How does an antibody grip a surface that mixes many negative charges with greasy patches? This site, on a Streptomyces carrier domain-containing protein, sets acidic side chains such as aspartate and glutamate beside phenylalanine, methionine and leucine. Charges need water or polar partners, while hydrophobic groups favor burial.

Target sequence: MKVSTQDQVAEVWRELLELDAVAVDQDFFELGGHSMLAVQVLYRLTEVTGVELALEDFFELGTIEEVAAELDRQRADRPAAELVFEGEL

The starting antibody Fv: VH: EVQLQESGPSLVKPSQTLSLTCSVTGDSVTSSSWSWIRKFPGNKLEYMGYISRPGRTVYHPSLKSRISITRDTSKNQHYLQLSSVTTEDTATYYCANLVKGYWGEGTLVTVSA VL: DIVLTQSPATLSVTPGDSVSLSCRASQSLYFDLHWYQQKSHESPRLLIKYASILMSGIPSRFSGSGSGTDFTLSINSVETEDFGMYFCQQSYTRPLTFGGGTKLEIK

The two are predicted to dock like this:
């Protein structure tokens, strides 16, 4: 079973913020985040999802669930050739 | 072109609630985050809080007990309410989109008996 | 909260002079420091983002440098329209904070 985008984002949050558990609706900065960690989060999210989210979009979204929804929206908008790249090719 | 315009009373009495409106044209209040900032006499700027694209609010901790930021999508406006004001709340209040760099003209609110 | 200390508080110069304004942070911001200009009776205008990135439409006589805790805004050959207040602002973490400002005034 594939891991959901929200689960992927949550794991990145837990790893980089060094937390055992996080609520999907808590603000990244309220959890101890800062802009340097945000850059690292975006790098990791590109690695695990194949979607490159802009830093400005990250700051406007701010939570696991909001970021996951935006990653899903951007993934759905990509050309079919790029979606094959994200597969096992 | 995006434009922001603050409106509301210029004089508020102590213990009352300060209520301001930001009218947005050229963009949607649901497409971005919208902030309130105030400038005190003596040029000190204070970030008050914002309402996010999905509608979640984030407030400065010192104001959390008395601030409310809301929006009305049908009017394309967002609002600031600050309760229990004192003379120390006298300031010029700005609405802004800090990500895109848009600021309103600001409105001076004086808190005085 | 992150405290931003600007110096000098006031800088009196003649048009044509070159000047540097200092902003010092109470902790490392990496490069997450921005510069605003505010002229009398105007809204703040963003000049420099992320320490050194000049915003579109801002004259090239403005530049920014620094990282960590020490940041500088430089104006090469001040023009009469440059007089006013200059603020630094950090967005490294919440709450967002501003410096106390430097007033650039005509000598």
């Amino acid at each position: 079973m594939k891991v959901s985008t929200q689960d992927q984002v949550a794991e990145v949050w837990r790893e980089l913020l060094e937390l055992d558990a996080v609520a999907v609706d808590q603000d990244f900065f309220e959890l101890g985040g800062h802009s340097m960690l945000a850059v690292q989060v975006l790098y990791r999210l590109t690695e695990v999802t194949g979607v490159e989210l802009a830093l400005e979009d990250f700051f406007e979204l701010g939570t696991i669930e909001e970021v996951a929804a935006e990653l899903d929206r951007q993934r759905a908008d990509r050309p079919a050739a790029e979606l094959v790249f994200e597969g096992e090719l | 072109e995006v434009q922001l315009q603050e409106s509301g009373p210029s004089l508020v009495k102590p213990s009352q609630t300060l209520s301001l409106t930001c009218s947005v044209t050229g963009d949607s209040v649901t497409s971005s985050s919208w902030s309130w900032i105030r400038k005190f006499p003596g040029n000190k700027l204070e970030y008050m809080g914002y309402i996010s694209r999905p509608g979640r609010t984030v407030y400065h901790p010192s104001l959390k007990s008395r601030i409310s930021i809301t929006r009305d999508t049908s009017k394309n406006q967002h609002y600031l309410q600050l309760s229990s004001v004192t003379t120390e709340d006298t300031a010029t209040y700005y609405c802004a989109n800090l990500v895109k760099g848009y600021w309103g003209e600001g409105t001076l609110v004086t808190v005085s008996a | 909260d992150i405290v931003l200390t600007q110096s000098p508080a006031t800088l009196s110069v003649t048009p044509g002079d070159s000047v540097s304004l200092s902003c010092r942070a109470s902790q490392s911001l990496y490069f997450d420091l921005h510069w605003y200009q505010q002229k009398s009776h105007e809204s703040p205008r963003l000049l420099i983002k992320y320490a050194s990135i000049l915003m579109s439409g801002i004259p090239s006589r403005f530049s920014g440098s620094g990282s960590g805790t020490d940041f500088t805004l430089s104006i090469n050959s001040v023009e009469t329209e440059d007089f006013g207040m200059y603020f630094c602002q950090q967005s490294y973490t919440r709450p967002l904070t501003f410096g106390g400002g430097t007033k650039l005034e005509i000598k």

Every structure and change in binding here is computed, not measured. Binder residues are marked HC (heavy chain) or LC (light chain), unmarked residues belong to the target, and numbering runs sequentially along each chain. Each trial modifies the template, the best design so far.

## Trial 1

In which direction does HC S52D + LC Y30T + LC K49Y push predicted binding? Sharply downward, with no reliable pose. In the template, LC Tyr30 rests on Met36, LC Lys49 pairs with Glu56, and HC Ser52 lies near Glu60 and Glu66. Adding an acid there while removing a positive charge plausibly causes repulsion.

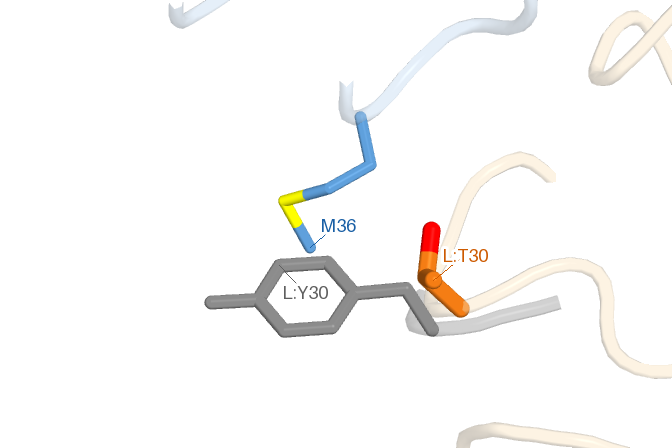
LC Y30T beside Met36, with the old side chain gray, the new one orange and target residues blue. Dashes in these pictures mark polar contacts in a single prediction; the discussion ignores those that don't recur across predictions.

## Trial 2

After LC R94K, does predicted binding go down? No, it stays about level. Arginine touches Phe29; lysine also reaches Phe59, hydrogen-bonds to its backbone and forms a salt bridge with Asp27. The extra contacts bring no clear benefit, and the template stays.

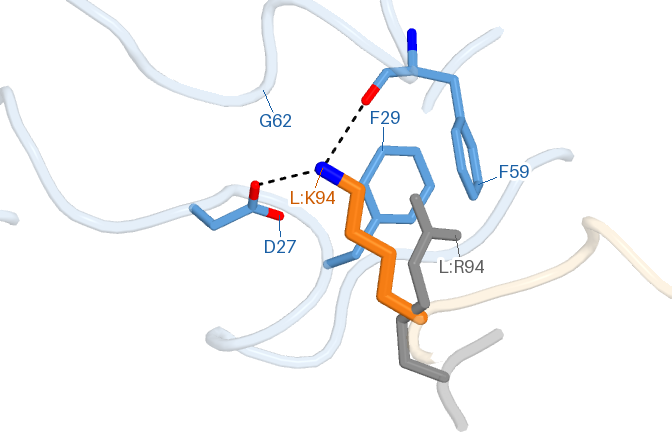
LC R94K with Asp27, Phe29, Phe59 and Gly62.

## Trial 3

Does HC V99N gain or lose predicted affinity? Neither, and the template stands. Valine lies against Glu56 and Glu60, whereas asparagine only grazes them and Phe59, suggesting that valine's packing matters little.

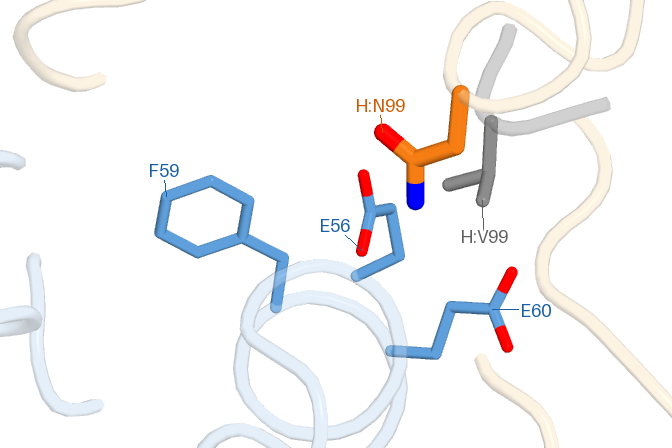
HC V99N with Glu56, Phe59 and Glu60.

## Trial 4

If we introduce HC P54A + HC V99N + LC R94K, should we expect improvement? Yes, and this becomes the template. HC Ala54 keeps proline's contact with Glu66, and LC Lys94 again bridges to Asp27. HC Asn99 now hydrogen-bonds to Glu60 and the Glu56 backbone. Removing proline may let the loop settle, but that substitution is never tested alone, so the credit is shared.

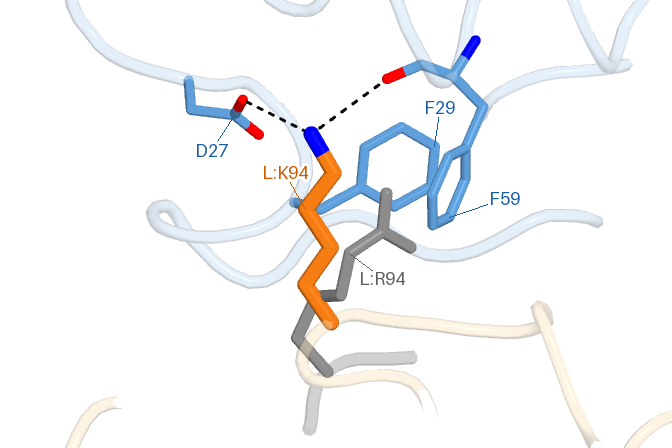
LC R94K with Asp27, Phe29 and Phe59.

## Trial 5

Is LC T93L positive, negative or null for predicted affinity? Positive, so it is carried forward. Threonine's hydrogen bond to the Gly33 backbone gives way to leucine packing against His34, and LC Phe31 gains contact with Met36. Covering the histidine ring seems worth more than the lost bond.

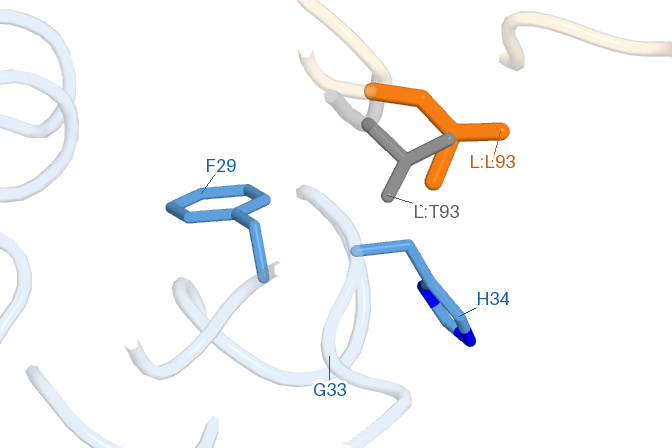
LC T93L with Phe29, Gly33 and His34.

## Trial 6

Which way does HC S35P move computed binding? Downward. Both side chains merely brush Glu60, yet contacts with Ser35, Leu55 and Arg73 disappear elsewhere. Proline may distort the strand supporting the binding loops.

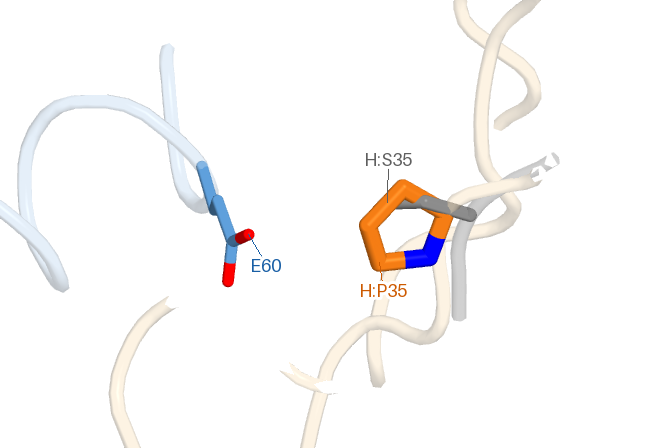
HC S35P near Glu60.

## Trial 7

Does modelled binding fall after HC Y50A + HC R53E + HC N99Y? Yes, steeply, leaving no trustworthy pose. The substitutions remove HC Tyr50's backbone bonds to Phe59 and Glu60, reverse the charge that paired with Glu70, and put a bulky ring where HC Asn99 bonded to Glu56, Asp57 and Glu60. Any of these could be responsible.

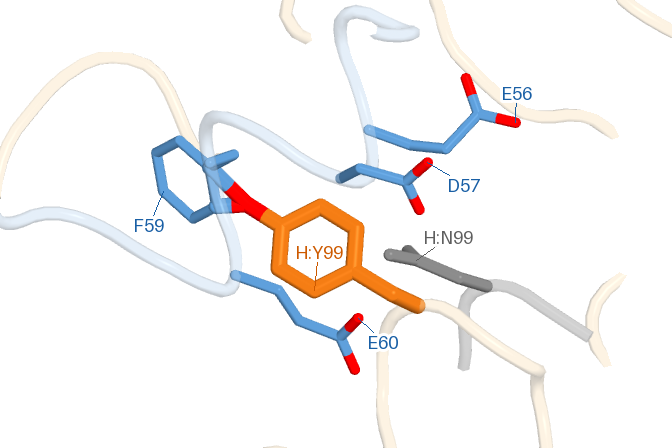
HC N99Y with Glu56, Asp57, Phe59 and Glu60.

## Trial 8

Does HC R53S + LC K49V + LC L93S gain or lose affinity? It is predicted to lose heavily. Salt bridges to Glu70 and Glu56 vanish with the two positive charges, and LC Ser93 gives up leucine's contact with His34. Both charge pairing and packing probably suffer.

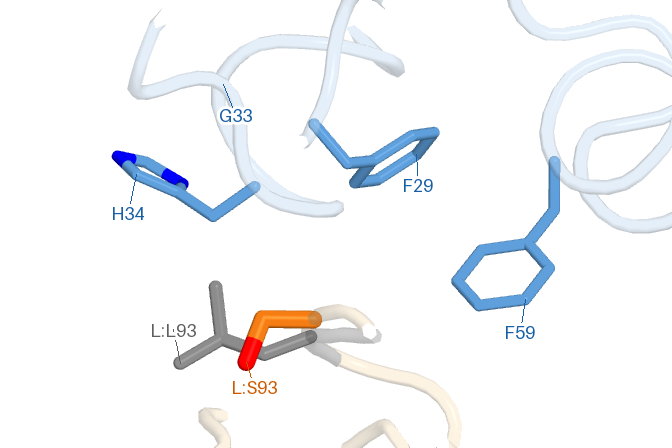
LC L93S with Phe29, Gly33, His34 and Phe59.

## Trial 9

Should we expect LC Y50L to improve the binder? No, expect a large decline, with no dependable pose. Tyrosine covers Leu55 while hydrogen-bonding to both the side chain and backbone of Glu56. Leucine offers only hydrophobic surface, apparently too little at this greasy and charged boundary.

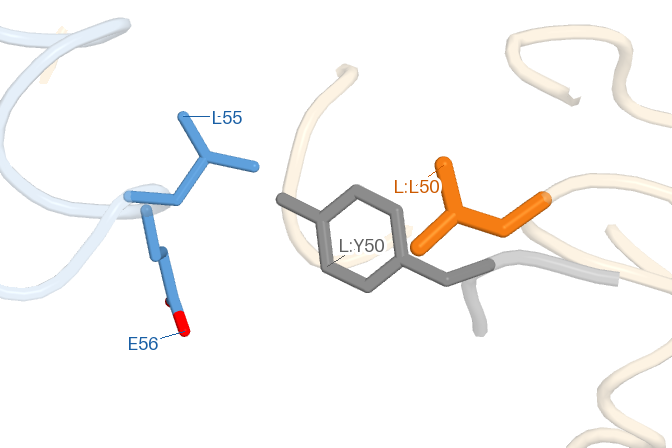
LC Y50L with Leu55 and Glu56.

## Trial 10

How does LC D32T rate for predicted affinity? Positive, and it joins the template. Aspartate hydrogen-bonds to Ser35 and presses against it; threonine keeps only the packing. Shedding a partly buried charge opposite an acidic target may outweigh that bond.

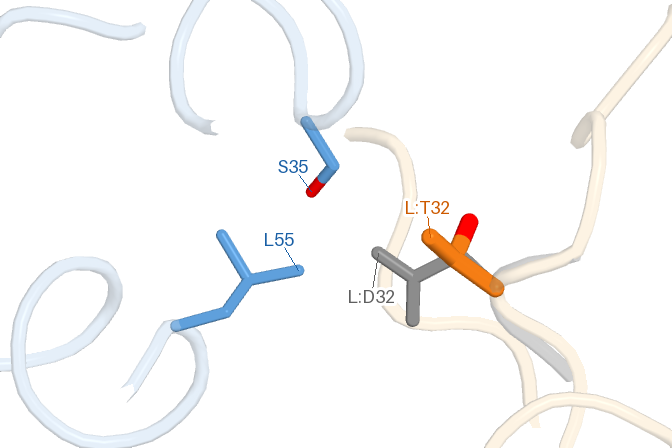
LC D32T with Ser35 and Leu55.

## Trial 11

Where does HC S35D + LC Y30W + LC Y92D send predicted binding? Far downward. LC Trp30 retains the Met36 contact, but LC Asp92 holds only Ser35, abandoning tyrosine's grip on His34 and Met36. HC Asp35 loses serine's faint contact with Glu60. The lost ring and two added acids are plausible causes.

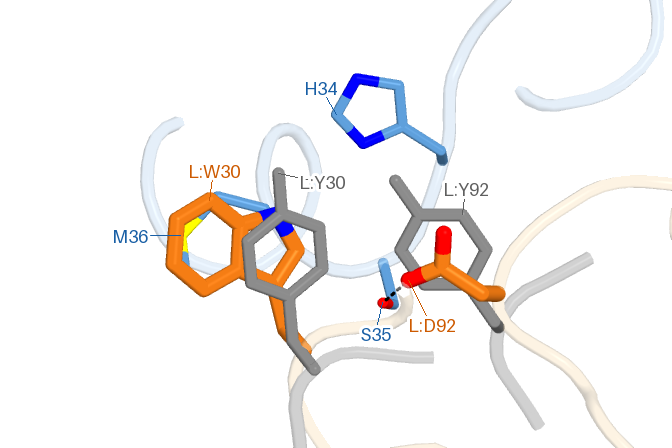
LC Y92D + LC Y30W with His34, Ser35 and Met36.

## Trial 12

After HC S35R + LC F31Y + LC T32S, does computed binding drop? Yes, greatly. HC Arg35 gains a salt bridge to Glu60, but LC Tyr31 loses phenylalanine's hold on Met36 and Leu55, and LC Ser32 scarcely reaches Ser35. The new charge pair seemingly cannot repay the lost packing.

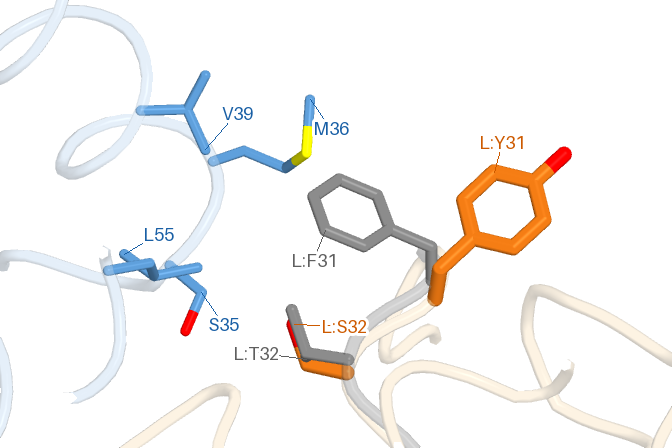
LC F31Y + LC T32S with Ser35, Met36, Val39 and Leu55.

## Trial 13

Is predicted affinity gained or lost with LC Y30F + LC T32M + LC K94R? Much is lost. LC Phe30 still meets Met36. LC Met32 extends to Leu55, while LC Phe31 loses that contact and LC Tyr50 its Glu56 backbone bond, hinting at crowding. LC Arg94 keeps the Asp27 bridge but packs less widely than lysine. No substitution is isolated.

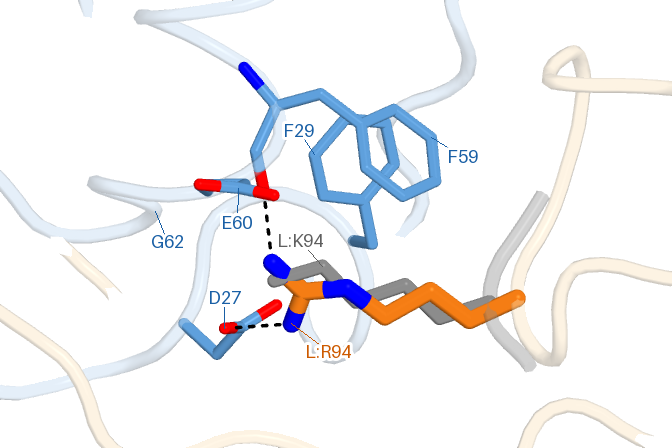
LC K94R with Asp27, Phe29, Phe59, Glu60 and Gly62.

## Trial 14

Would HC R56S + LC T32N + LC K94F be expected to help? No, a steep decline is predicted, and the pose becomes uncertain. HC Arg56 bridged Asp27 and Glu66, LC Lys94 also bridged Asp27, and LC Thr32 sat against Ser35. Stripping Asp27 of both partners is a likely contributor.

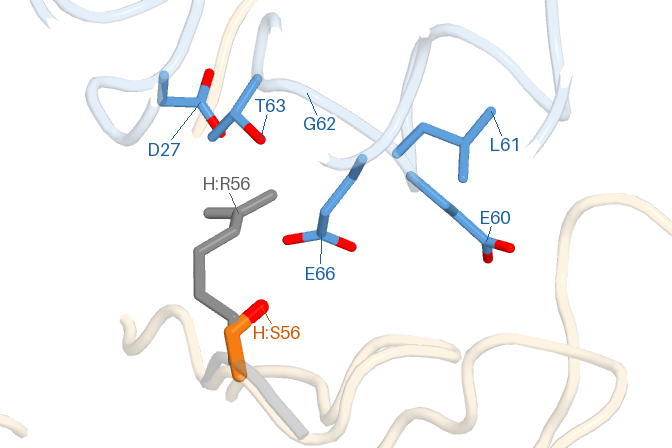
HC R56S, laid onto the template's pose, with Asp27, Glu60, Leu61, Gly62, Thr63 and Glu66.

## Trial 15

Is LC Y92V positive, negative or null? Strongly negative, by prediction. Valine preserves the backbone-to-backbone bond with Ser35 but loses the hydrogen bond to His34 and the packing across His34, Ser35 and Met36. Neighbors gain contacts, yet apparently cannot replace the tyrosine.

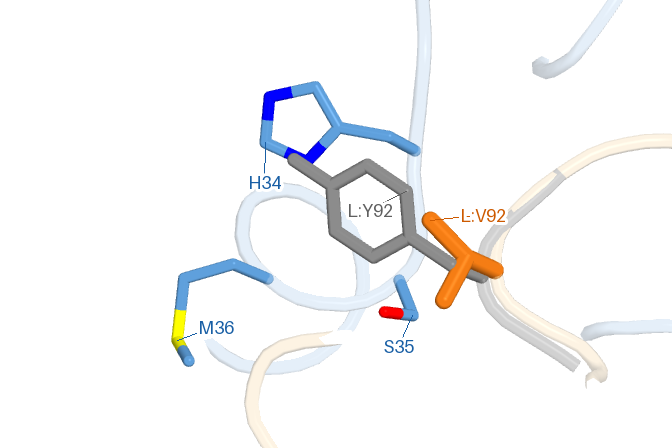
LC Y92V with His34, Ser35 and Met36.

## Trial 16

In which direction does LC L96I push modelled binding? Essentially nowhere, so the template keeps leucine. Both isomers lie against Phe59, which seems to accept either shape.

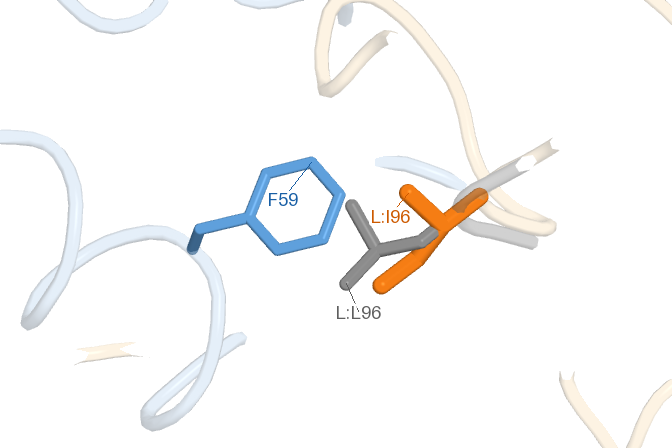
LC L96I beside Phe59.

## Trial 17

Does predicted binding go down after HC R56A? Yes, a long way. Arginine bridges Asp27 and Glu66, bonds to the Leu61 backbone and leans on Thr63; alanine only skims Glu66. This lone substitution points to the arginine as an anchor.

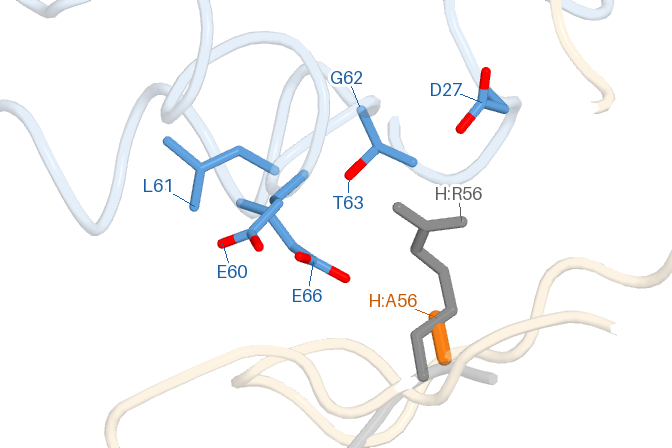
HC R56A with Asp27, Glu60, Leu61, Gly62, Thr63 and Glu66.

## Trial 18

Does HC S33K gain or lose computed affinity? It loses a great deal. Lysine touches Glu60 as serine did and adds a bond through its own backbone, but forms no salt bridge, and HC Tyr50 stops packing on Glu60. Crowding is possible, though the contacts hardly explain so large a drop.

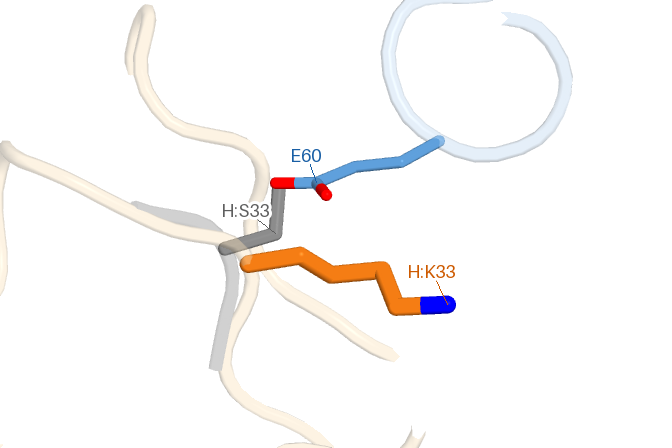
HC S33K beside Glu60.

## What the target wants

The best design comes from trial 10 and carries HC P54A + HC V99N + LC D32T + LC T93L + LC R94K. Its predicted binding is far better than the starting design's, with a confidently modelled interface.

Final sequence: VH: EVQLQESGPSLVKPSQTLSLTCSVTGDSVTSSSWSWIRKFPGNKLEYMGYISRAGRTVYHPSLKSRISITRDTSKNQHYLQLSSVTTEDTATYYCANLNKGYWGEGTLVTVSA VL: DIVLTQSPATLSVTPGDSVSLSCRASQSLYFTLHWYQQKSHESPRLLIKYASILMSGIPSRFSGSGSGTDFTLSINSVETEDFGMYFCQQSYLKPLTFGGGTKLEIK

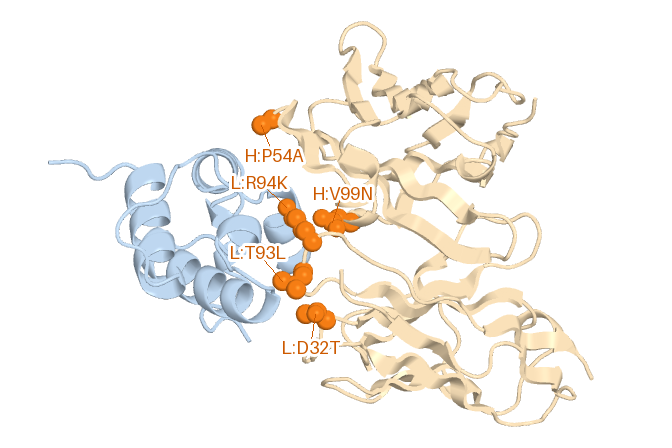
The final complex, with the target pale blue, the binder pale orange and side chains that differ from the start as orange spheres.

The predictions favor three anchors, each supported by a single substitution: HC Arg56 between Asp27 and Glu66, LC Tyr50 across Leu55 and Glu56, and LC Tyr92 over His34, Ser35 and Met36. Around them, they favor hydrophobic LC Leu93 against His34, small uncharged LC Thr32 against Ser35, and leucine or isoleucine at LC 96 against Phe59. With less direct evidence, they support LC Phe31 on Met36 and Leu55, LC Lys94 at Asp27, and hydrogen bonds from HC Tyr50 and HC Asn99 around Glu60.

They disfavor trimming the anchors, proline at HC 35 and lysine at HC 33, and every combination that adds an acid fares poorly. Positive charge appears useful where it reaches an acidic partner without disturbing the surrounding packing.